# Shaping a nanobody against a YdhG-like domain

The target is a YdhG-like domain-containing protein from Lewinella sp. 4G2: MLMLDQDQVLDEFYQRLPENQQVIALVLRELIHETLPEVKEKISWGSPFFNGKRNICYLWVPSKKNPNNAGELGICFNYAPDIEHGGYLDMADRTRYGCHYFNSAEEIDVEALRDILLKAWAR

The starting binder is a 112-residue nanobody: EVQLVESGGGLVQAGGSLRLSCVASGISDKTRWLAWYRQPPGNERDWVATIGRRSIIPADSVKGRFTVSRDNAKNTLYLQMNSLEPEDTATYYCWDFRRNIWGQGTLVTVSS

Co-folded model of the target and the binder:
Amino acid sequence: MLMLDQDQVLDEFYQRLPENQQVIALVLRELIHETLPEVKEKISWGSPFFNGKRNICYLWVPSKKNPNNAGELGICFNYAPDIEHGGYLDMADRTRYGCHYFNSAEEIDVEALRDILLKAWAR
Amino acid sequence: EVQLVESGGGLVQAGGSLRLSCVASGISDKTRWLAWYRQPPGNERDWVATIGRRSIIPADSVKGRFTVSRDNAKNTLYLQMNSLEPEDTATYYCWDFRRNIWGQGTLVTVSS
Repeated sequence: MLMLDQDQVLDEFYQRLPENQQVIALVLRELIHETLPEVKEKISWGSPFFNGKRNICYLWVPSKKNPNNAGELGICFNYAPDIEHGGYLDMADRTRYGCHYFNSAEEIDVEALRDILLKAWAR
Repeated sequence: EVQLVESGGGLVQAGGSLRLSCVASGISDKTRWLAWYRQPPGNERDWVATIGRRSIIPADSVKGRFTVSRDNAKNTLYLQMNSLEPEDTATYYCWDFRRNIWGQGTLVTVSS
């Protein structure tokens, strides 16, 4: 029987991140919860997933073996082609999830992400 | 208009302690979205600690020596710095990451 608290598992994920990725992840986490106060956060596939009736988005640490994922940490949105995001999200070779990667917390476009989060939630 | 004002910096001997304050004016939830950064002379800004809705997380370099707390009634974020080392010498800034607003900074100088 698994006895781990989801809050404990989430805290461990964020605490284990390298410092540069950690600060990006924490800023994104706070923005997501502020924008979507009903959102539920859990670890899935080793990463934080933010869910409503279905998955809204997740945080992603890109593989160092894939140089086309330029950034320290990304946010990926489910059903991105159905969200009006003005090209902010990059599909790459994906069909459902679109992502944006950051090199620092200062690069986070708070207003663009709030808009995308609200549109994703409303679907 | 939202403004952030840091205070409490000064000159201290190694091994000493200081407490920094960051007062957020404007609205009452400002301390929820603050982080401490520092900029050593001639270097880039480094993250020190973040306070968010769910947790307070210090950077590894200051864990166990620096403690973050808040007073929501005064809209103030604190950074308690203990066991200070000369490498802690920097201008310390608070940052409202929701609004992307920085304070003007407070200088901490740690002498050996």

Numbering is sequential along each chain, with no antibody scheme. The site is helical, with hydrophobic target residues (Val23, Leu26, Val27) among acidic ones (Glu19, Glu30, Glu34, Glu106). The binder meets it with its three CDR loops and part of its framework. Every structure and effect here is computed, and none has been confirmed by experiment.

## Round 1: G52L

The binder bearing G52L is predicted to engage the target more tightly than the starting design. Gly52, in CDR2, only grazes the target's Glu30, whereas leucine lies against Leu26, Val27 and Glu30. The pose shifts, costing binder Arg54 its salt bridge to target Asp7, but covering hydrophobic surface probably outweighs that. Leu52 is kept.

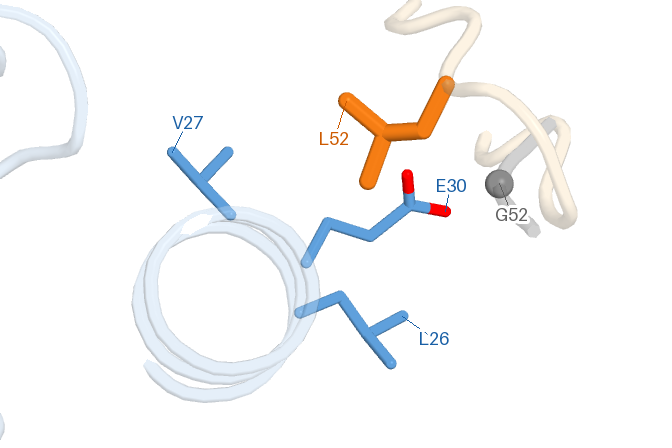
G52L, with the old side chain in gray, the new in orange, and target Leu26, Val27 and Glu30 in blue. These views use one predicted model apiece and draw its polar contacts as dashes; only those that persist from model to model count as bonds in the text.

## Round 2: W33H

The sequence containing W33H is predicted to bind more loosely. In CDR1, histidine keeps tryptophan's hydrogen bond to target Glu30 but no longer reaches Leu31 or Glu34. Binder residues 52 and 53 also lose their hold on Glu30, so the cost may lie in disturbing CDR2. Trp33 stays.

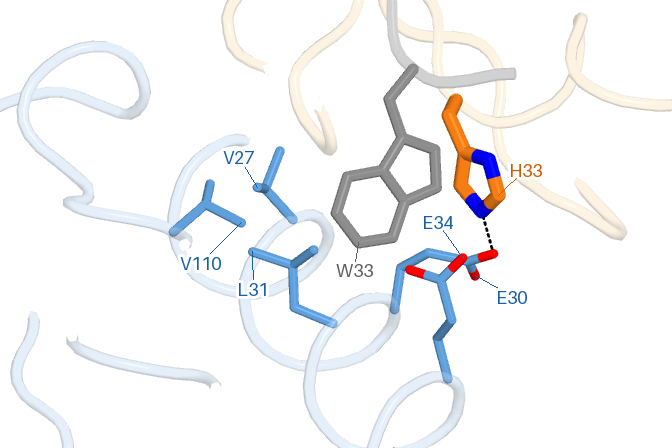
W33H near target Glu30, Leu31 and Glu34.

## Round 3: L52F and A59K

Carrying L52F and A59K, both in CDR2, the binder forms a weaker predicted interaction. No reliable pose emerges. Phenylalanine may be too bulky for leucine's place, but the lysine, replacing an alanine that brushes target Glu19, could also be responsible. Neither is kept.

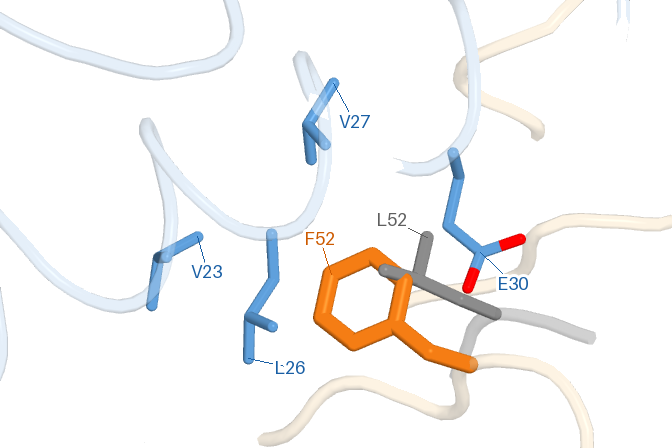
L52F beside target Val23, Leu26, Val27 and Glu30.

## Round 4: W33S and F97P

With W33S and F97P, the modelled complex weakens greatly. Trp33 had touched target Glu30, Leu31 and Glu34, while Phe97, in CDR3, rested on Val27 and Ala105. The variant cannot be placed with confidence, and this round cannot separate the two mutations. Both are dropped.

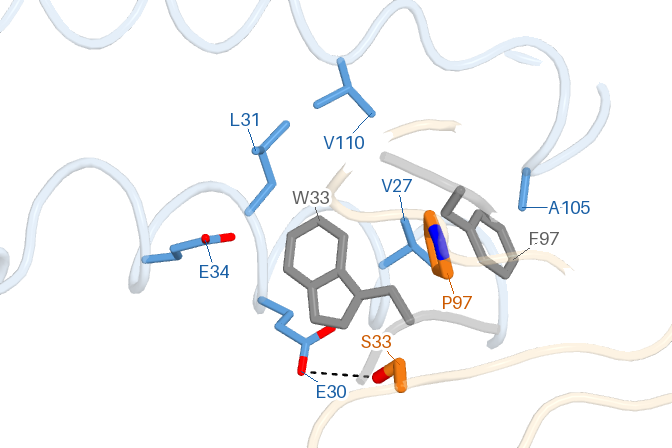
W33S and F97P near target Val27, Glu30, Leu31, Glu34 and Ala105.

## Round 5: I57L

Variant I57L shows essentially no change in predicted affinity. This CDR2 isoleucine touches target Leu26, and leucine adds Gln22 and Val23. A wider footprint does not guarantee a better design, and Ile57 stays.

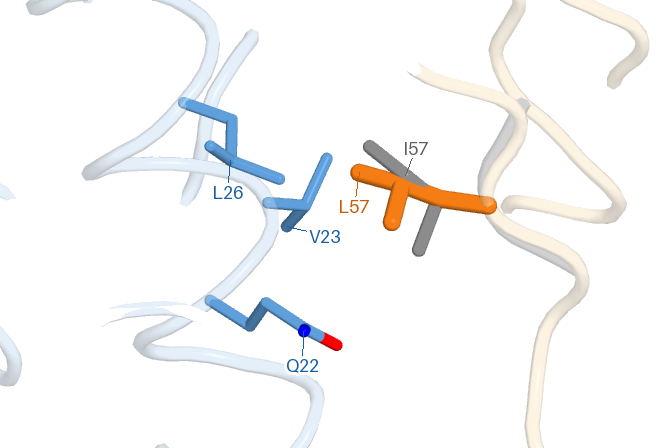
I57L beside target Gln22, Val23 and Leu26.

## Round 6: R53I

With R53I, the prediction is a binder likely tighter than the best design so far. Either residue at this CDR2 position hydrogen-bonds to target Glu30 through its backbone, so the contacts do not explain the gain. Perhaps the β-branched isoleucine steadies the loop. Ile53 is carried forward.

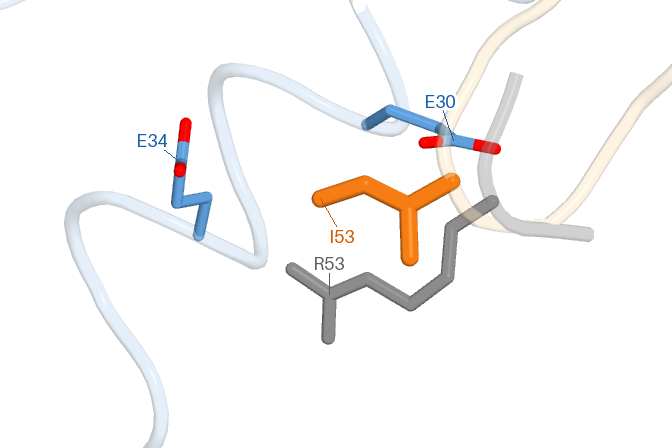
R53I near target Glu30 and Glu34.

## Round 7: L52V

The binder bearing L52V is expected to engage the target far less tightly. Valine still meets target Val27 and Glu30 but falls short of Leu26, and the backbone hydrogen bonds from binder Ile53 and Arg54 to Glu30 disappear. Leucine's extra reach appears to seat the whole loop, and it stays.

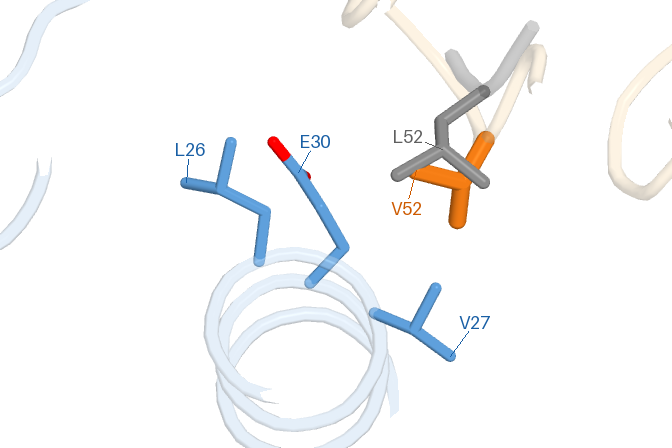
L52V facing target Leu26, Val27 and Glu30.

## Round 8: R98K

The sequence containing R98K binds with about the same computed tightness. Arg98, in CDR3, forms a salt bridge with target Glu111, close to the like-charged Arg114. Lysine pairs with Glu34 instead, apparently an even trade. Arg98 remains.

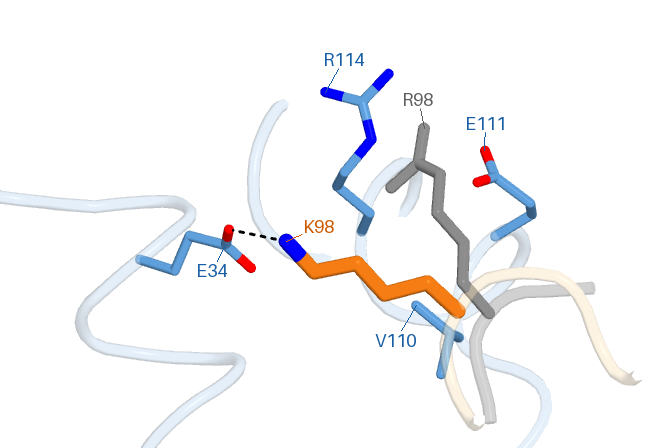
R98K among target Glu34, Glu111 and Arg114.

## Round 9: T50S and I53F

Carrying T50S and I53F in CDR2, the binder forms a much weaker predicted interaction. Serine, one methyl group smaller than threonine, loses contact with target Val23. Phenylalanine keeps the backbone bond to Glu30 and spreads over Arg29, Glu30 and His33. Either the lost packing or the added bulk could be costly, and neither mutation is kept.

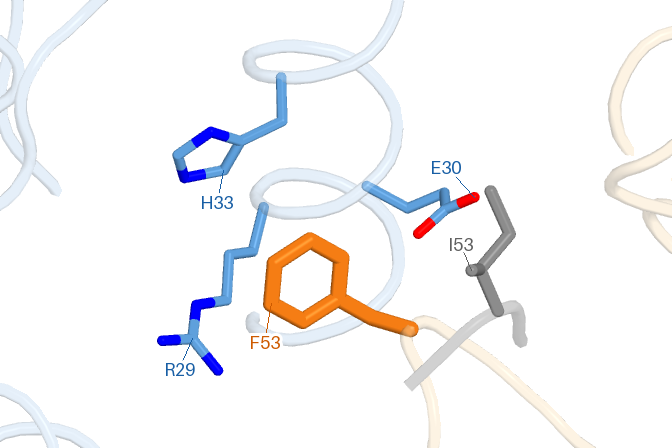
I53F near target Arg29, Glu30 and His33, with the old binder laid onto the new pose.

## Round 10: I53H and W95D

With I53H and W95D, the computed complex weakens sharply. Histidine preserves the backbone bond to target Glu30. In CDR3, aspartate gives up tryptophan's contact with target Glu106 and brings negative charge toward an acidic surface. That makes W95D the likelier cause, though it is not tested alone. Both are discarded.

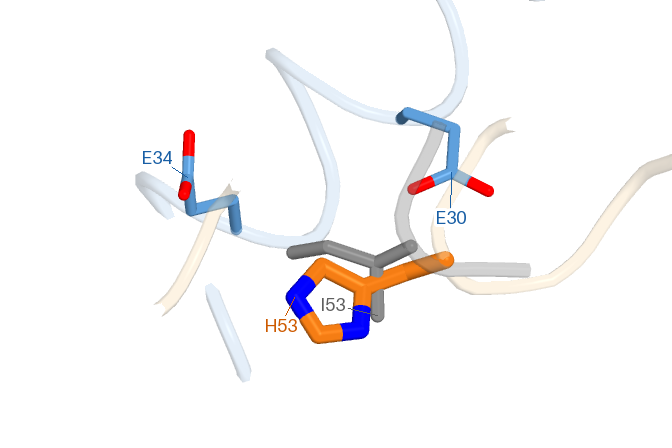
I53H near target Glu30 and Glu34.

## Round 11: R54K

Variant R54K leaves predicted affinity about where it was. At this CDR2 position, both basic residues lean on target Glu30 and bond to it through the backbone, which may explain why they are interchangeable. Arg54 stays.

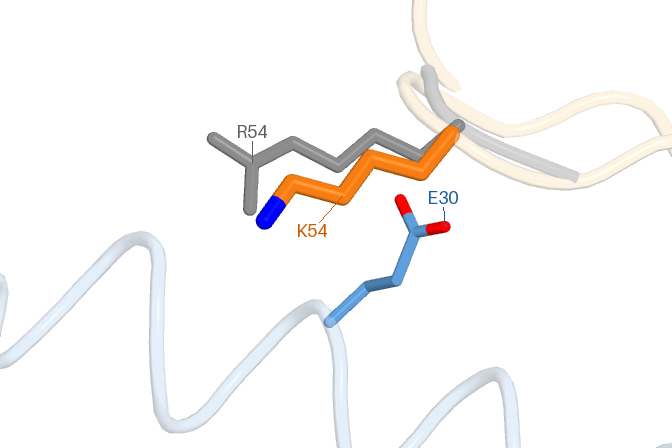
R54K beside target Glu30.

## Round 12: S55N and P58I

For S55N with P58I, both in CDR2, the prediction is tighter binding. Asparagine keeps serine's hydrogen bonds to target Glu30 and also reaches Leu26. Isoleucine just brushes target Glu19, where proline made no lasting contact. Added packing or a freer backbone could each help, so the pair shares the credit and is carried forward.

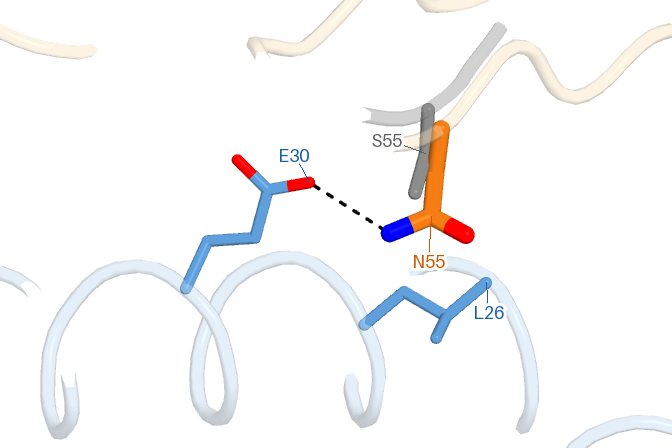
S55N beside target Leu26 and Glu30.

## Round 13: I57L

The binder bearing I57L, now on the updated loop, is predicted to engage the target about as tightly as the best design so far. Both isomers cover target Val23 and Leu26, so the swap offers little. Ile57 stays.

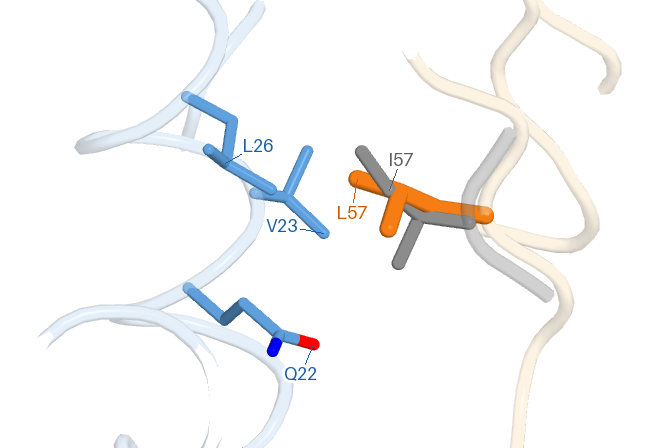
I57L against target Gln22, Val23 and Leu26.

## Round 14: L52R and R98L

The sequence containing L52R and R98L is predicted to bind far more loosely. It has no dependable pose. One mutation puts charge where leucine covered target Leu26 and Val27, and the other removes the charge that paired with target Glu111. Either could do harm, and both are dropped.

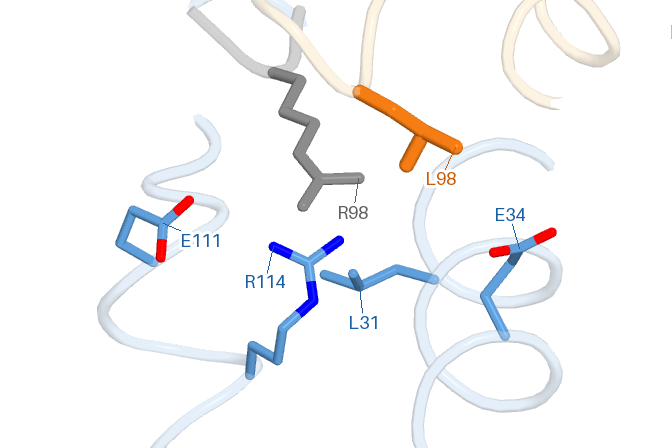
R98L near target Leu31, Glu34, Glu111 and Arg114.

## Round 15: W33S and I57L

Carrying W33S and I57L, the binder forms a stronger predicted interaction. Serine trades tryptophan's packing against target Glu30, Leu31, Glu34 and Val110 for a hydrogen bond to Glu30, while Leu57 adds target Gln22. Binder Arg98 now forms salt bridges with Glu30 and Glu34, perhaps using the vacated space.

I57L alone was neutral on this same background, so the gain points to W33S, at least alongside Leu57. Histidine, tried earlier, may have been too large to open that space. Both mutations are kept.

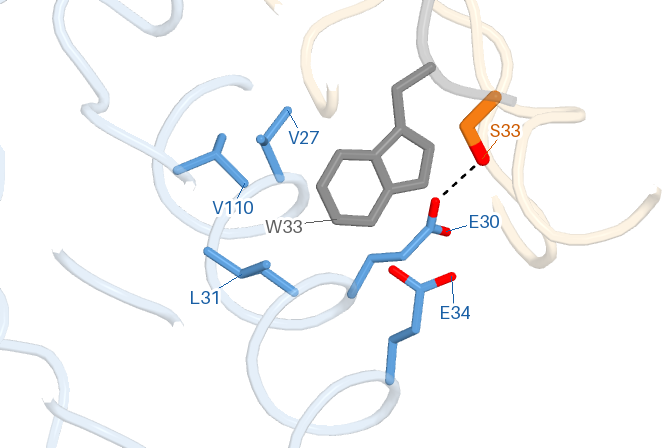
W33S near target Glu30, Leu31, Glu34 and Val110.

## Round 16: T31I and R98K

With T31I and R98K, the modelled complex holds much as before. Neither residue at CDR1 position 31 makes steady contact with the target. Lysine retains the salt bridges to target Glu30 and Glu34 and adds a contact with Leu31, to no evident benefit. Neither is adopted.

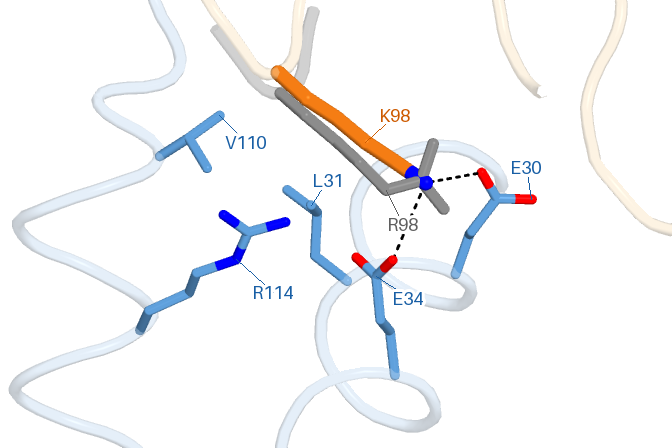
R98K beside target Glu30, Leu31 and Glu34.

## Round 17: R98K

Variant R98K, taken alone, gives no real change in predicted affinity. Lysine reproduces arginine's packing and salt bridges with target Glu30 and Glu34, suggesting that positive charge matters more here than the group carrying it. Arg98 stays.

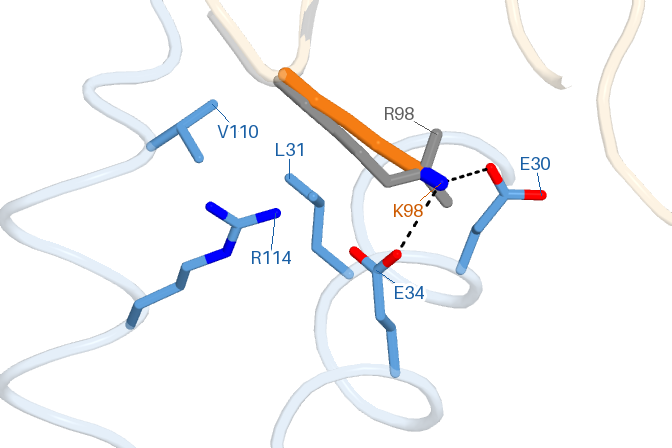
R98K facing target Glu30 and Glu34.

## Round 18: F97P

With F97P, the prediction is a far looser binder. Phenylalanine rests on target Val27, while proline only skims Val27 and Val110. Neighbouring binder Arg98 also loses its salt bridge to Glu30. Proline probably both removes packing and distorts CDR3, which could also account for round 4. Phe97 stays.

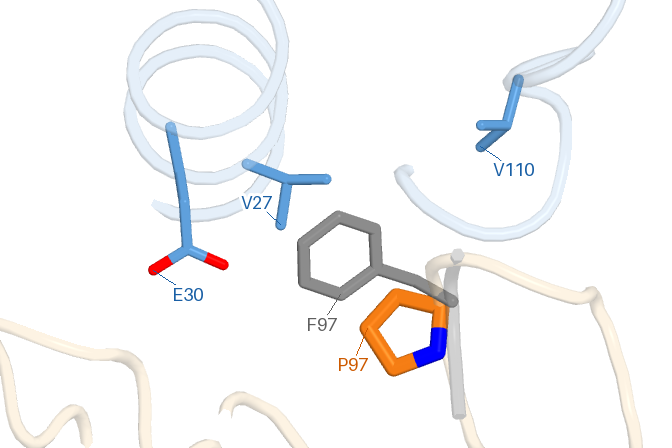
F97P near target Val27, Glu30 and Val110.

## Round 19: F97L and R98E

The binder bearing F97L and R98E is predicted to engage the target less tightly. Leucine maintains contact with target Val27. Glutamate finds target Arg114 but forfeits the salt bridges to Glu30 and Glu34. Charge reversal is the more plausible cause, although the pair leaves this open. Neither is kept.

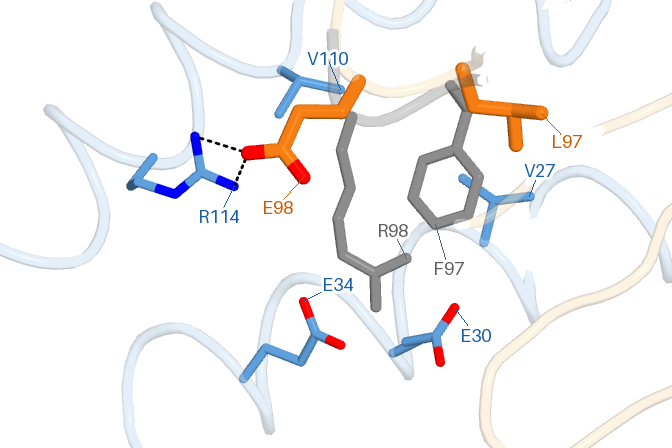
F97L and R98E near target Val27, Glu30, Glu34 and Arg114.

## The resulting design

The best design overall comes from round 15: EVQLVESGGGLVQAGGSLRLSCVASGISDKTRSLAWYRQPPGNERDWVATILIRNILIADSVKGRFTVSRDNAKNTLYLQMNSLEPEDTATYYCWDFRRNIWGQGTLVTVSS

It carries W33S, G52L, R53I, S55N, I57L and P58I. Its modelled interface is confident, and its predicted binding is far better than the starting design's.

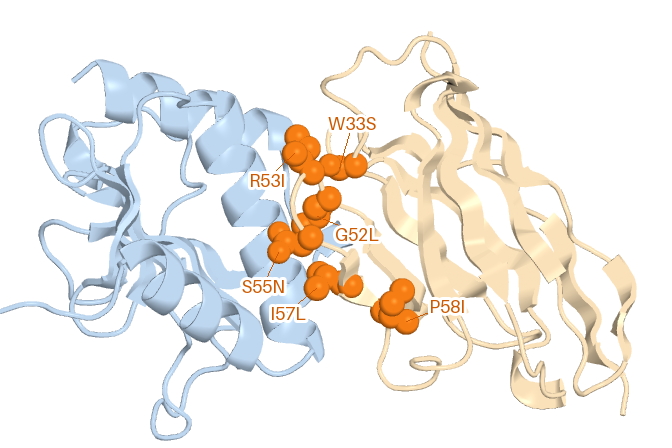
The whole final complex, with the target pale blue, the binder pale orange, and side chains that differ from the start as orange spheres.

## What this target wants

The predictions favor hydrophobic cover for the target's Val23, Leu26 and Val27. On the binder, that means leucine at 52, leucine or isoleucine at 57, and phenylalanine at 97. Asn55, introduced with Ile58, also meets target Leu26. At the edges, binder Trp47 lies against target Glu19 and Val23, while binder Trp95 and Tyr37 meet target Glu106.

Target Glu30 is the polar centre. Around it, the predictions favor a small hydrogen-bonding serine at binder position 33, isoleucine at 53 with its backbone bond intact, and arginine or lysine at 98, which also pairs with target Glu34.

They disfavor valine at 52, histidine at 33 and proline at 97. Bulk or charge at 52, aromatic residues at 53, and acidic residues at 95 or 98 also look unwise, though that evidence comes only from paired mutations.